Target: UDP-glycosyltransferase 86A1-like, from the nightshade family (the sequence may cover only one of its domains): MVDSRSKPHAILVCYPLQGHVIPTINLTIKLAQKGFTITFINTQSIHYQITQKNDQDDIFSTYQGLELDIRYMTVSDGLPLNFDRSLNHDQFMSALLHVFSAHVEEALLKIMESKIDPPVNCLIADSFFVFPGKLAKKYGLLYISFWTETALVFTIYYHLHLLELNGHFGCT
Starting binder, a minibinder of 76 residues: MSEKKEILKTILEVFLELAEEDDDDDDDDFFLLFFVDNGKVLSFEDVQEFFKNSGKNFVIYYFKSDDFNIYLIQFL

Co-folded model of the target and the binder:
């Protein structure tokens, strides 16, 4: 078919914490059911944890019967697979900001340069990530972040991180 | 208008569907939807109209900056 360009293609970047993986998978499935092509980017560390058996398993393989266009890939965060990310939180955060972000950008560039059909329109990422907004701006992509935590956690996070800006809340 | 508006609205439909599926908790926690429109693709009025069509009572908390709009929707 010549006219597949109308189909949106989102790069969806999964935050590498267990509580974030399942909601991100569910988002991916729902978007694909709405006609999106999804490129799901996982870290190698989380991939290893959830597949148990080997690095070749596509975590979306159980959904093959739904004929969804989900393209799965893994990206290194620059740390060894056996690195204890929970005990070394500062090193993990630094790796996500400086190394994982660079590997995500490299993957995005390869996808865009290969002219893979359909072309990438948007970047969707967990709000815990700091880097994706700059990537999306750099490459002219629609960017949406989403929140996977409870309202209470968001309220604390928002006060500490975003409410220093002179903002105005509108009510309807 | 733009293809970007329609893409974003479809993404919001999915966020709302996922939030509805996840609200089987009957304690006093209110249901919240948070998103960032980092291209200012939707106006506040577009977002307001989208959530009016959800059929639920809501409050929108809206924060505007130079680069993006932040929306927090509290369903009542």
């Amino acid at each position: 078919m010549v006219d597949s360009r109308s189909k949106p293609h989102a790069i969806l970047v999964c935050y590498p914490l267990q509580g974030h993986v399942i909601p991100t998978i569910n988002l991916t499935i729902k978007l694909a059911q709405k006609g999106f092509t999804i490129t799901f980017i996982n870290t190698q560390s989380i991939h290893y944890q959830i597949t148990q058996k080997n690095d070749q398993d596509d975590i979306f393989s159980t959904y093959q019967g739904l004929e969804l266009d989900i393209r799965y890939m893994t990206v290194s965060d620059g740390l060894p697979l056996n690195f204890d990310r929970s005990l070394n939180h500062d090193q993990f955060m630094s790796a996500l900001l400086h190394v994982f972000s660079a590997h995500v950008e490299e993957a995005l560039l390869k996808i865009m340069e290969s002219k893979i059909d359909p072309p990438v329109n948007c970047l969707i990422a967990d709000s815990f990530f700091v880097f994706p907004g700059k990537l999306a701006k750099k490459y002219g992509l629609l960017y949406i972040s989403f929140w996977t935590e409870t309202a209470l956690v968001f309220t604390i996070y928002y006060h500490l991180h975003l409410l220093e800006l002179n903002g105005h809340f509108g009510c309807t | 208008m733009s293809e970007k508006k329609e893409i974003l609205k479809t993404i919001l439909e999915v966020f709302l569907e996922l939030a509805e599926e996840d609200d089987d908790d009957d304690d006093d926690d209110f249901f919240l939807l948070f998103f960032v429109d980092n291209g200012k693709v939707l106006s506040f009025e577009d977002v307001q109209e989208f959530f009016k069509n959800s059929g639920k009572n809501f409050v929108i908390y809206y924060f505007k900056s130079d680069d993006f709009n932040i929306y927090l929707i509290q369903f009542l």

Every structure and every binding effect described here was computed; nothing was measured at the bench.

## Variant 1: Glu21Leu and Ile60Val

The first variant changed two binder residues of the starting design. Glu21, near the end of the first helix, formed a salt bridge with the target's Lys30. Ile60, on the second strand, only grazed the target's Gly170. The swaps put leucine at 21 and valine at 60.

With both swaps in place, the binder was predicted to match the starting design, which therefore stayed the best design so far. Leu21 kept only a faint contact with Lys30, and Val60 had no lasting one. The pose moved, and binder Phe68 gained contacts with the target's Gly133 and Tyr143, which may have made up for the lost salt bridge.

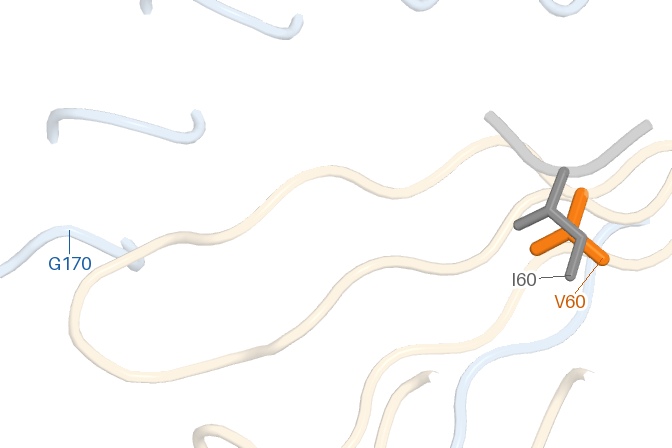
Close-up of Ile60Val, with the old side chain in gray, the new one in orange and the target's Gly170 in blue. Throughout, dashed lines are the polar contacts of just the one model drawn; the text follows the consensus of the predictions, so the two can differ.

## Variant 2: Glu17Pro and Leu32Met

Glu17, one helical turn before Glu21, formed a salt bridge with the target's Lys34. Leu32, on the binder's first strand, rested against the target's Ala151. This variant put proline at 17 and methionine at 32.

Binding to the target was predicted to be diminished by the pair, so neither swap was kept. Met32 still met Ala151, but Pro17 touched nothing lasting, and nearby helix residues lost contacts with the target's Asn26, Leu27 and Ile124. Proline has no charge to offer a lysine and tends to disrupt helices, a likely reason for the loss, though this pair alone couldn't separate the two swaps.

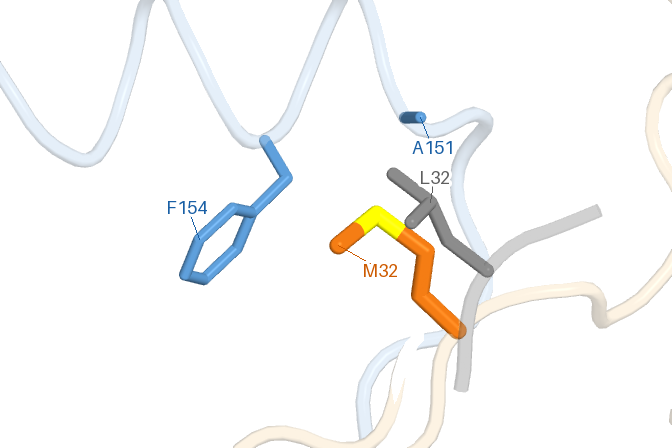
Close-up of Leu32Met, with the target's Ala151 and Phe154.

## Variant 3: Phe31Gln

Phe31, on the first strand, had no lasting contact with the target in the starting design. The swap replaced its large aromatic ring with glutamine's polar side chain.

When Phe31Gln was modeled, the complex with the target was essentially unaffected, and the best design so far stayed as it was. Gln31 made no lasting contact either, while binder Asp29 came to rest against the target's Thr150. A side chain that did little at the interface probably left little to lose.

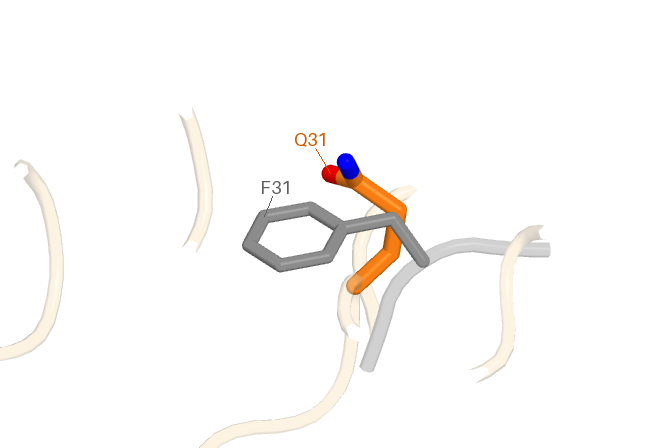
Close-up of Phe31Gln, with no target residue near enough to be drawn.

## Variant 4: Lys4Ile and Val14Tyr

Lys4, near the start of the first helix, lightly touched the target's Leu142. Val14, midway along that helix, nestled against Leu27, Leu31 and the side chains of Lys30 and Lys34. The swaps introduced isoleucine at 4 and tyrosine at 14.

With these two changes, the binder was predicted to bind the target worse, and both were dropped. Ile4 made fuller contact with Leu142. Tyr14 gained hydrogen bonds to Asn26 and to the backbone of Pro23, but it lost Leu31 and Lys34, and the helix gave up several contacts with the target's Phe36. The bulkier tyrosine probably didn't fit where valine had, so the new hydrogen bonds came at the cost of a shifted helix.

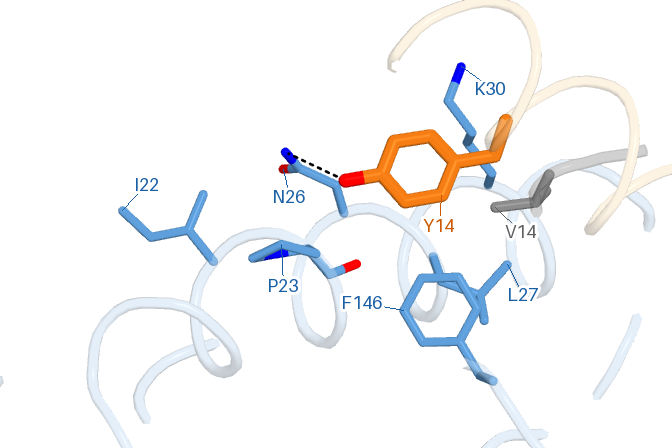
Close-up of Val14Tyr, with the old binder laid onto the new pose and the target's Ile22, Pro23, Asn26, Leu27, Lys30 and Phe146.

## Variant 5: Phe15Leu and Ile60Asn

Phe15, next to Val14 on the helix, pressed against the target's Leu27, Ile144 and Phe146. Ile60, back in its original form, still only brushed Gly170. This variant combined leucine at 15 with asparagine at 60.

The binder carrying both was predicted to match the best design so far, which was left unchanged. Leu15 kept Phe146 but lost Leu27 and Ile144, and Asn60 touched nothing lasting. Leucine is smaller than phenylalanine but still greasy, which may be why the helix tolerated it. New contacts from the first strand, including Phe34 with Ser145, may also have helped.

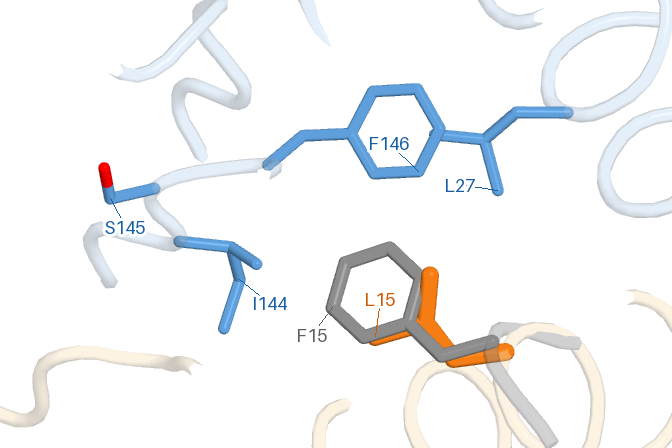
Close-up of Phe15Leu, with the target's Leu27, Ile144, Ser145 and Phe146.

## Variant 6: Val59Trp

Val59, on the second strand, made slight contact with Cys171 near the end of the target chain. The swap replaced it with tryptophan, the largest side chain available.

Binding was predicted to be unaffected by it, and Val59 stayed. Trp59 exchanged the light touch on Cys171 for an equally light one on Thr172. Extra aromatic surface probably adds little where there is so little target to cover.

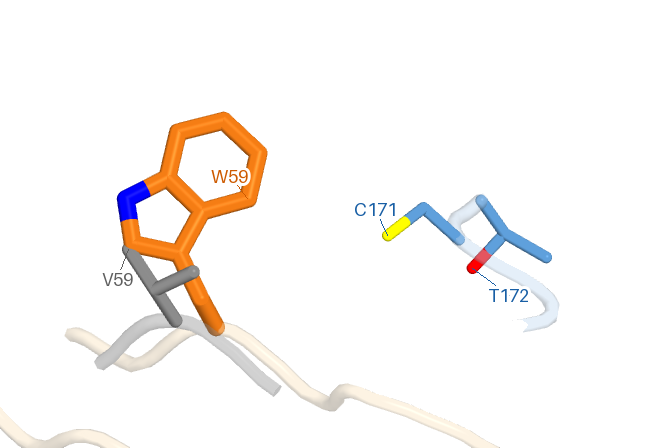
Close-up of Val59Trp, with the target's Cys171 and Thr172.

## Variant 7: Glu3Asp and Phe30Ala

Glu3, just before the main stretch of helix contacts, lightly touched the target's Arg5, Ser6 and Asn121. Phe30, at the start of the first strand, grazed Ala151. The swaps shortened the acid at 3 to aspartate and cut the ring at 30 down to alanine.

When the two were modeled together, the predicted complex was neither stabilized nor destabilized to any clear degree, so neither was carried forward. Both residues lost their faint contacts. These were marginal to begin with, which probably explains the small effect.

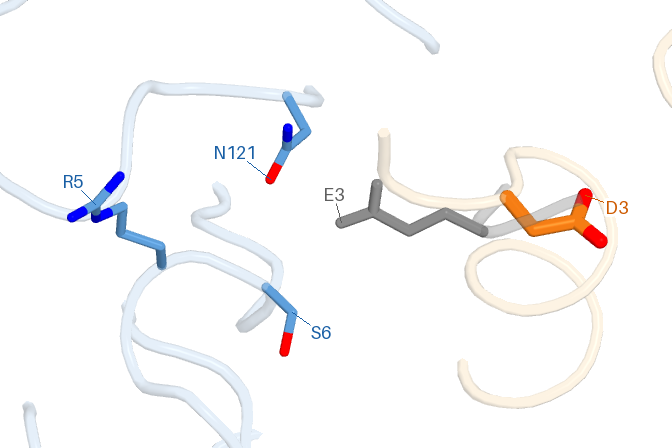
Close-up of Glu3Asp, with the target's Arg5, Ser6 and Asn121.

## Variant 8: Leu32Gln

Leu32 returned here, still resting against the target's Ala151. This time the swap was to glutamine, similar in length but polar.

With Leu32Gln made, the binder was predicted to bind the target about equally well, and Leu32 was retained. Gln32 left Ala151 for light contacts with Trp147 and Ile156. Elsewhere, Lys4 settled against Leu142, and Asn38 formed a hydrogen bond to the backbone of Gly133. Position 32 seems to depend little on greasy contact.

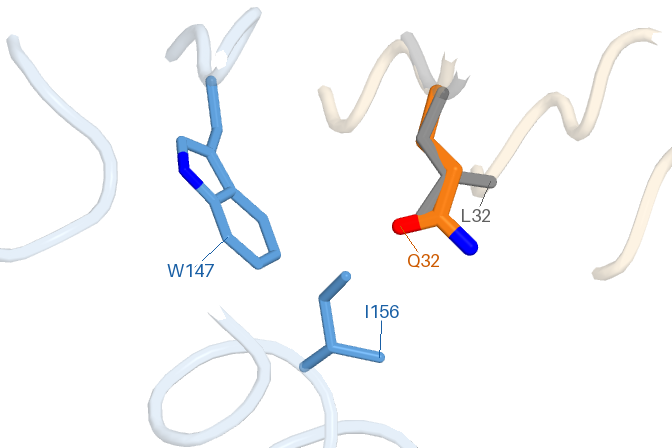
Close-up of Leu32Gln, with the old binder laid onto the new pose and the target's Trp147 and Ile156.

## Variant 9: Tyr61Met and Tyr62Val

These neighbors sit on the second strand. Tyr61 lay against the target's Phe169, while Tyr62 just reached His168. The swaps replaced both aromatic rings, with methionine at 61 and valine at 62.

The double variant was predicted to match the best design so far, and both tyrosines stayed. Neither new side chain kept a lasting contact. Leu32 gained Phe154 and Val36 gained Tyr143, so the first strand may have compensated for what the second gave up.

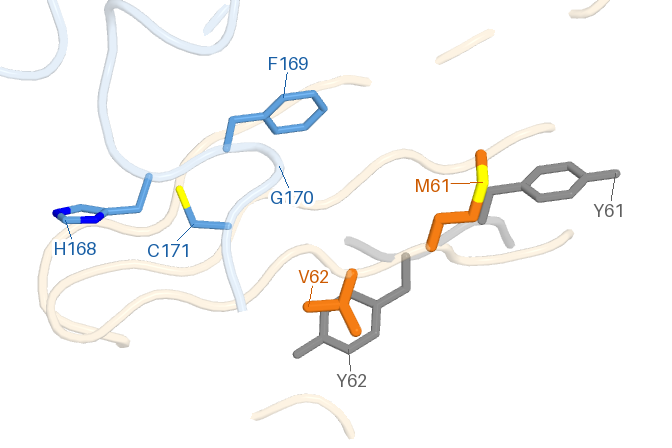
Close-up of Tyr61Met and Tyr62Val, with the target's His168, Phe169, Gly170 and Cys171.

## Variant 10: Phe34Tyr and Phe35Tyr

On the first strand, Phe34 lay against the target's Ser127, Trp147 and Phe154, while its neighbor Phe35 lightly touched Ser145. Both were changed to tyrosine, which keeps the ring and adds a hydroxyl.

Predicted binding was neither enhanced nor diminished noticeably, and the two phenylalanines remained. Tyr34 kept Trp147 and Phe154 but exchanged Ser127 for Ser145; Tyr35 made slight contact with Ile144 and Ser145. Keeping the aromatic ring probably preserved most of what mattered at 34.

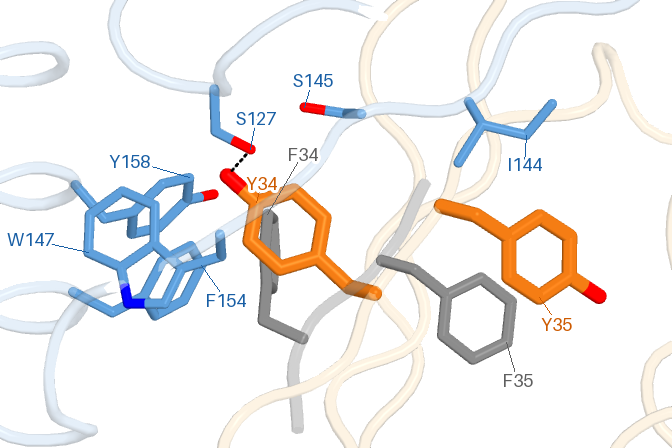
Close-up of Phe34Tyr and Phe35Tyr, with the target's Ser127, Ile144, Ser145, Trp147, Phe154 and Tyr158.

## Variant 11: Leu32Met

This variant tested Leu32Met by itself, without the proline that had accompanied it earlier. Leu32 again started out against the target's Ala151.

When the swap was modeled alone, the complex was predicted to be unaffected, and Leu32 stayed. Met32 kept a weak contact with Ala151. Both side chains are greasy and similar in size, which fits the small effect. The result also suggests that Glu17Pro caused most of the loss in the earlier pair.

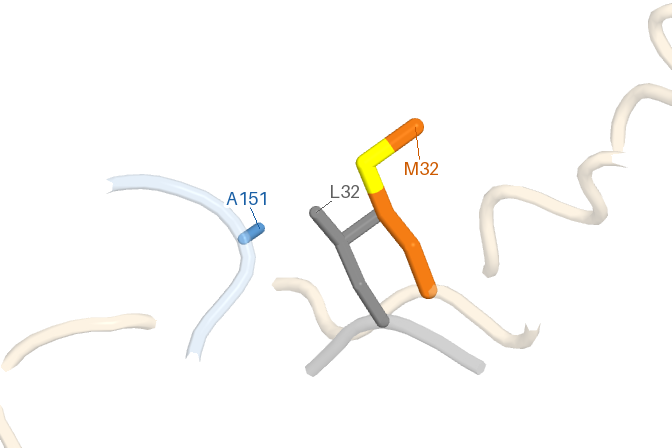
Close-up of Leu32Met as a single swap, with the target's Ala151.

## Variant 12: Lys4Ile and Leu72Ala

Lys4Ile came back with a new partner. Lys4 lightly touched Leu142, and Leu72, on the binder's third strand, lay against the target's Phe154. Here the leucine was trimmed to alanine.

The binder with both changes was predicted to bind about equally well, so neither was adopted. Ile4 still touched Leu142 only lightly, and even the small Ala72 stayed in contact with Phe154, perhaps because the pose had shifted. Since Lys4Ile did no clear harm in this pairing, Val14Tyr looks like the more probable cause of the earlier loss.

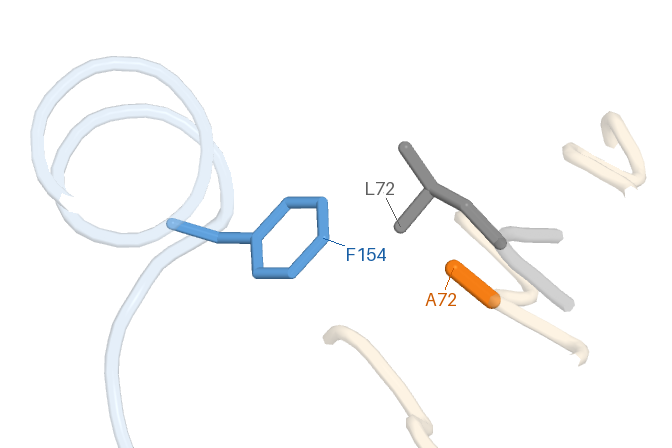
Close-up of Leu72Ala, with the target's Phe154.

## Variant 13: Val14Asp and Phe58Arg

Val14 sat among Leu27, Lys30, Leu31 and Lys34 of the target. Phe58, at the start of the second strand, leaned on Thr172. Both gave way to charged residues: aspartate at 14 and arginine at 58.

The double variant was predicted to underperform the best design so far by a large margin, and it was rejected. The modeling didn't settle on a trustworthy pose, so there are no new contacts to describe. Placing a charge against the target's two leucines is a plausible cause, even with lysines nearby, but Phe58Arg may have contributed.

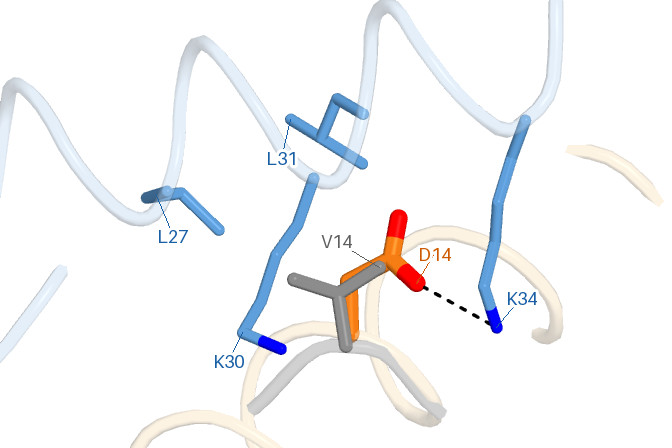
Close-up of Val14Asp, with the target's Leu27, Lys30, Leu31 and Lys34.

## Variant 14: Glu17Asp and Tyr62His

Glu17, with its salt bridge to Lys34, was changed to aspartate, which has the same charge on a shorter side chain. Tyr62, which just reached His168, became histidine.

Predicted binding was unaffected by the pair, and the original residues stayed. Asp17 kept the salt bridge with Lys34, while His62 moved its light touch to Gly170. Keeping the negative charge at 17 probably explains why this swap was tolerated when proline apparently was not.

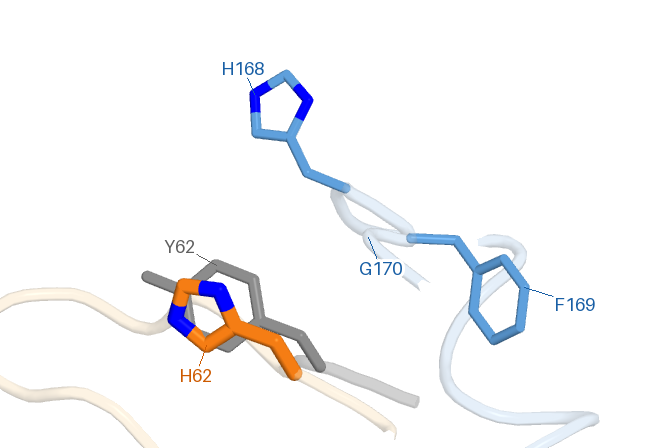
Close-up of Tyr62His, with the target's His168, Phe169 and Gly170.

## Variant 15: Leu18Met and Asp37Asn

Leu18, on the first helix, lay against the target's Asn26, Leu27 and Lys30. Asp37, at the end of the first strand, lightly touched Tyr143. The swaps were to methionine at 18 and to asparagine, which is uncharged, at 37.

When the two were modeled together, the complex was predicted to be stabilized, so both were carried forward in a new best design so far. Met18 kept the same three contacts. Asn37 gained more: side-chain hydrogen bonds to the backbone of Leu141 and Tyr143, and a backbone-to-backbone hydrogen bond with Tyr143. Losing the negative charge may have let position 37 sit closer to the target, although the pair was never split to prove it.

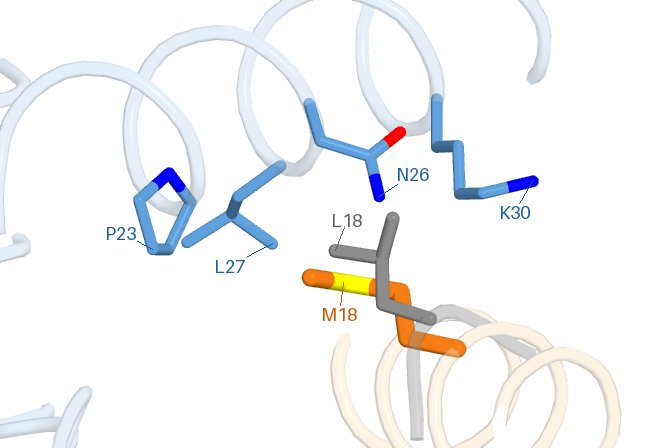
Close-up of Leu18Met, with the target's Pro23, Asn26, Leu27 and Lys30.

## Variant 16: Phe35Leu and Lys64Phe

This variant was built on the design carrying Met18 and Asn37. There, Phe35 touched Ser145 and shared a backbone-to-backbone hydrogen bond with it, while Lys64, on the second strand, grazed Asn166. The swaps put leucine at 35 and phenylalanine at 64.

With both made, the binder was predicted to bind the target worse, and the best design so far was kept. Leu35 touched Tyr143 and Ser145, but Phe64 found no lasting contact, and Asn37 lost its backbone hydrogen bond with Tyr143. The disturbed strand pairing is a likely reason; which swap disturbed it remains unclear.

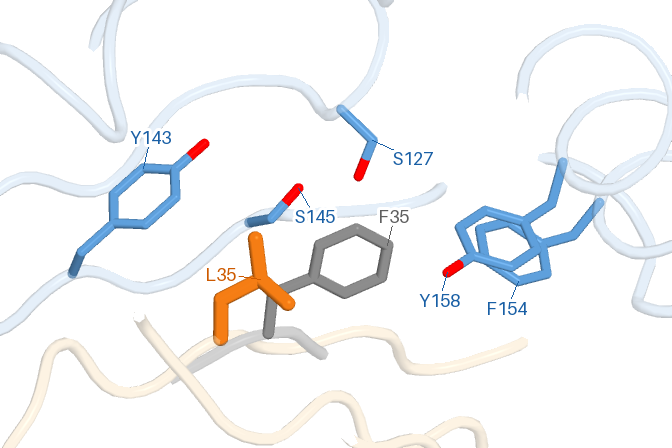
Close-up of Phe35Leu, with the target's Ser127, Tyr143, Ser145, Phe154 and Tyr158.

## Variant 17: Phe15Arg

Phe15 was still pressed against the target's Leu27, Ile144 and Phe146. This single swap replaced it with arginine, which is long and positively charged.

The binder with Arg15 was predicted to underperform the best design so far, so Phe15 stayed. Arg15 kept Phe146 and formed a hydrogen bond to the backbone of Trp147, but it lost Leu27 and Ile144. The pose also shifted, costing Asn37 its backbone hydrogen bond with Tyr143. A charged group probably suits this greasy patch poorly, whereas leucine had been tolerated.

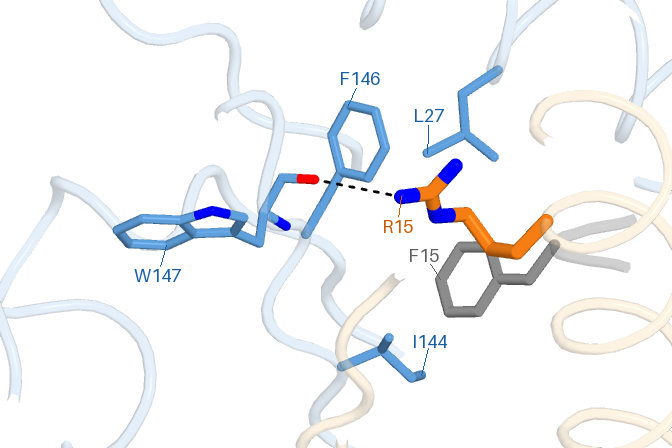
Close-up of Phe15Arg, with the target's Leu27, Ile144, Phe146 and Trp147.

## Variant 18: Phe35Lys

Phe35 touched Ser145 and was joined to it by a backbone-to-backbone hydrogen bond. The swap exchanged its ring for lysine's long, charged side chain.

Binding to the target was predicted to be enhanced by it, and Lys35 joined Met18 and Asn37 in the best design so far. The backbone hydrogen bond with Ser145 survived, though the side chain made no lasting contact of its own. Nearby, Phe31 moved onto Val153 and Tyr157, and Leu33 reached Val153. The rearranged neighbors may account for the gain, but the contacts don't fully explain it.

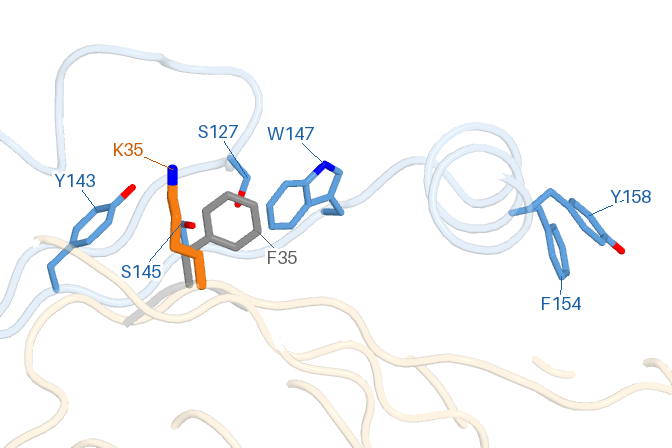
Close-up of Phe35Lys, with the target's Ser127, Tyr143, Ser145, Trp147, Phe154 and Tyr158.

## The final design

The overall best was the design from this last variant, carrying Leu18Met, Asp37Asn and Phe35Lys. It was predicted to bind far better than the starting design, with a confidently modeled interface.

Final binder: MSEKKEILKTILEVFLEMAEEDDDDDDDDFFLLFKVNNGKVLSFEDVQEFFKNSGKNFVIYYFKSDDFNIYLIQFL

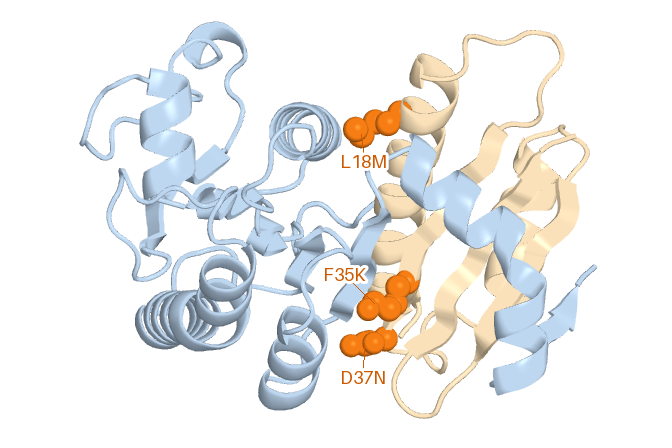
The whole final complex, with the target in pale blue, the binder in pale orange and the side chains that differ from the start as orange spheres.

## What this target wants from a binder

The predictions favor a helix with one greasy face and an acidic edge. Ile7, Leu8, Ile11, Val14, Phe15 and Met18 cover a surface that includes the target's Phe36, Leu142, Leu27, Leu31 and Ile144. Position 14 seems to want a compact, greasy side chain: the variants with tyrosine and aspartate there both lost ground, though each carried a second swap. Position 15 favors a greasy side chain, with phenylalanine kept, leucine tolerated in a pair and arginine worse on its own.

Along the edge, Glu13 and Glu17 face the target's Lys34, and Glu21 faces Lys30. At 17, an acid is the safe choice and proline is best avoided. The salt bridge at 21 looks less critical, since leucine was tolerated there alongside another change.

The first strand should keep its backbone hydrogen bonds with Ser145 and Tyr143, through positions 35 and 37. Lysine is favored at 35; tyrosine was tolerated and leucine came with a loss, both in pairs. Asparagine is favored at 37, though its benefit was never separated from that of Met18. Phe31 and Leu33 add greasy contacts with Val153 in the final model.

Positions 32, 59, 60 and 62 tolerated varied side chains, so they offer room for change but little expected gain. The main things to avoid are charges pushed into the helix's greasy face, a helix breaker among its acids, and changes that pull the first strand away from the target.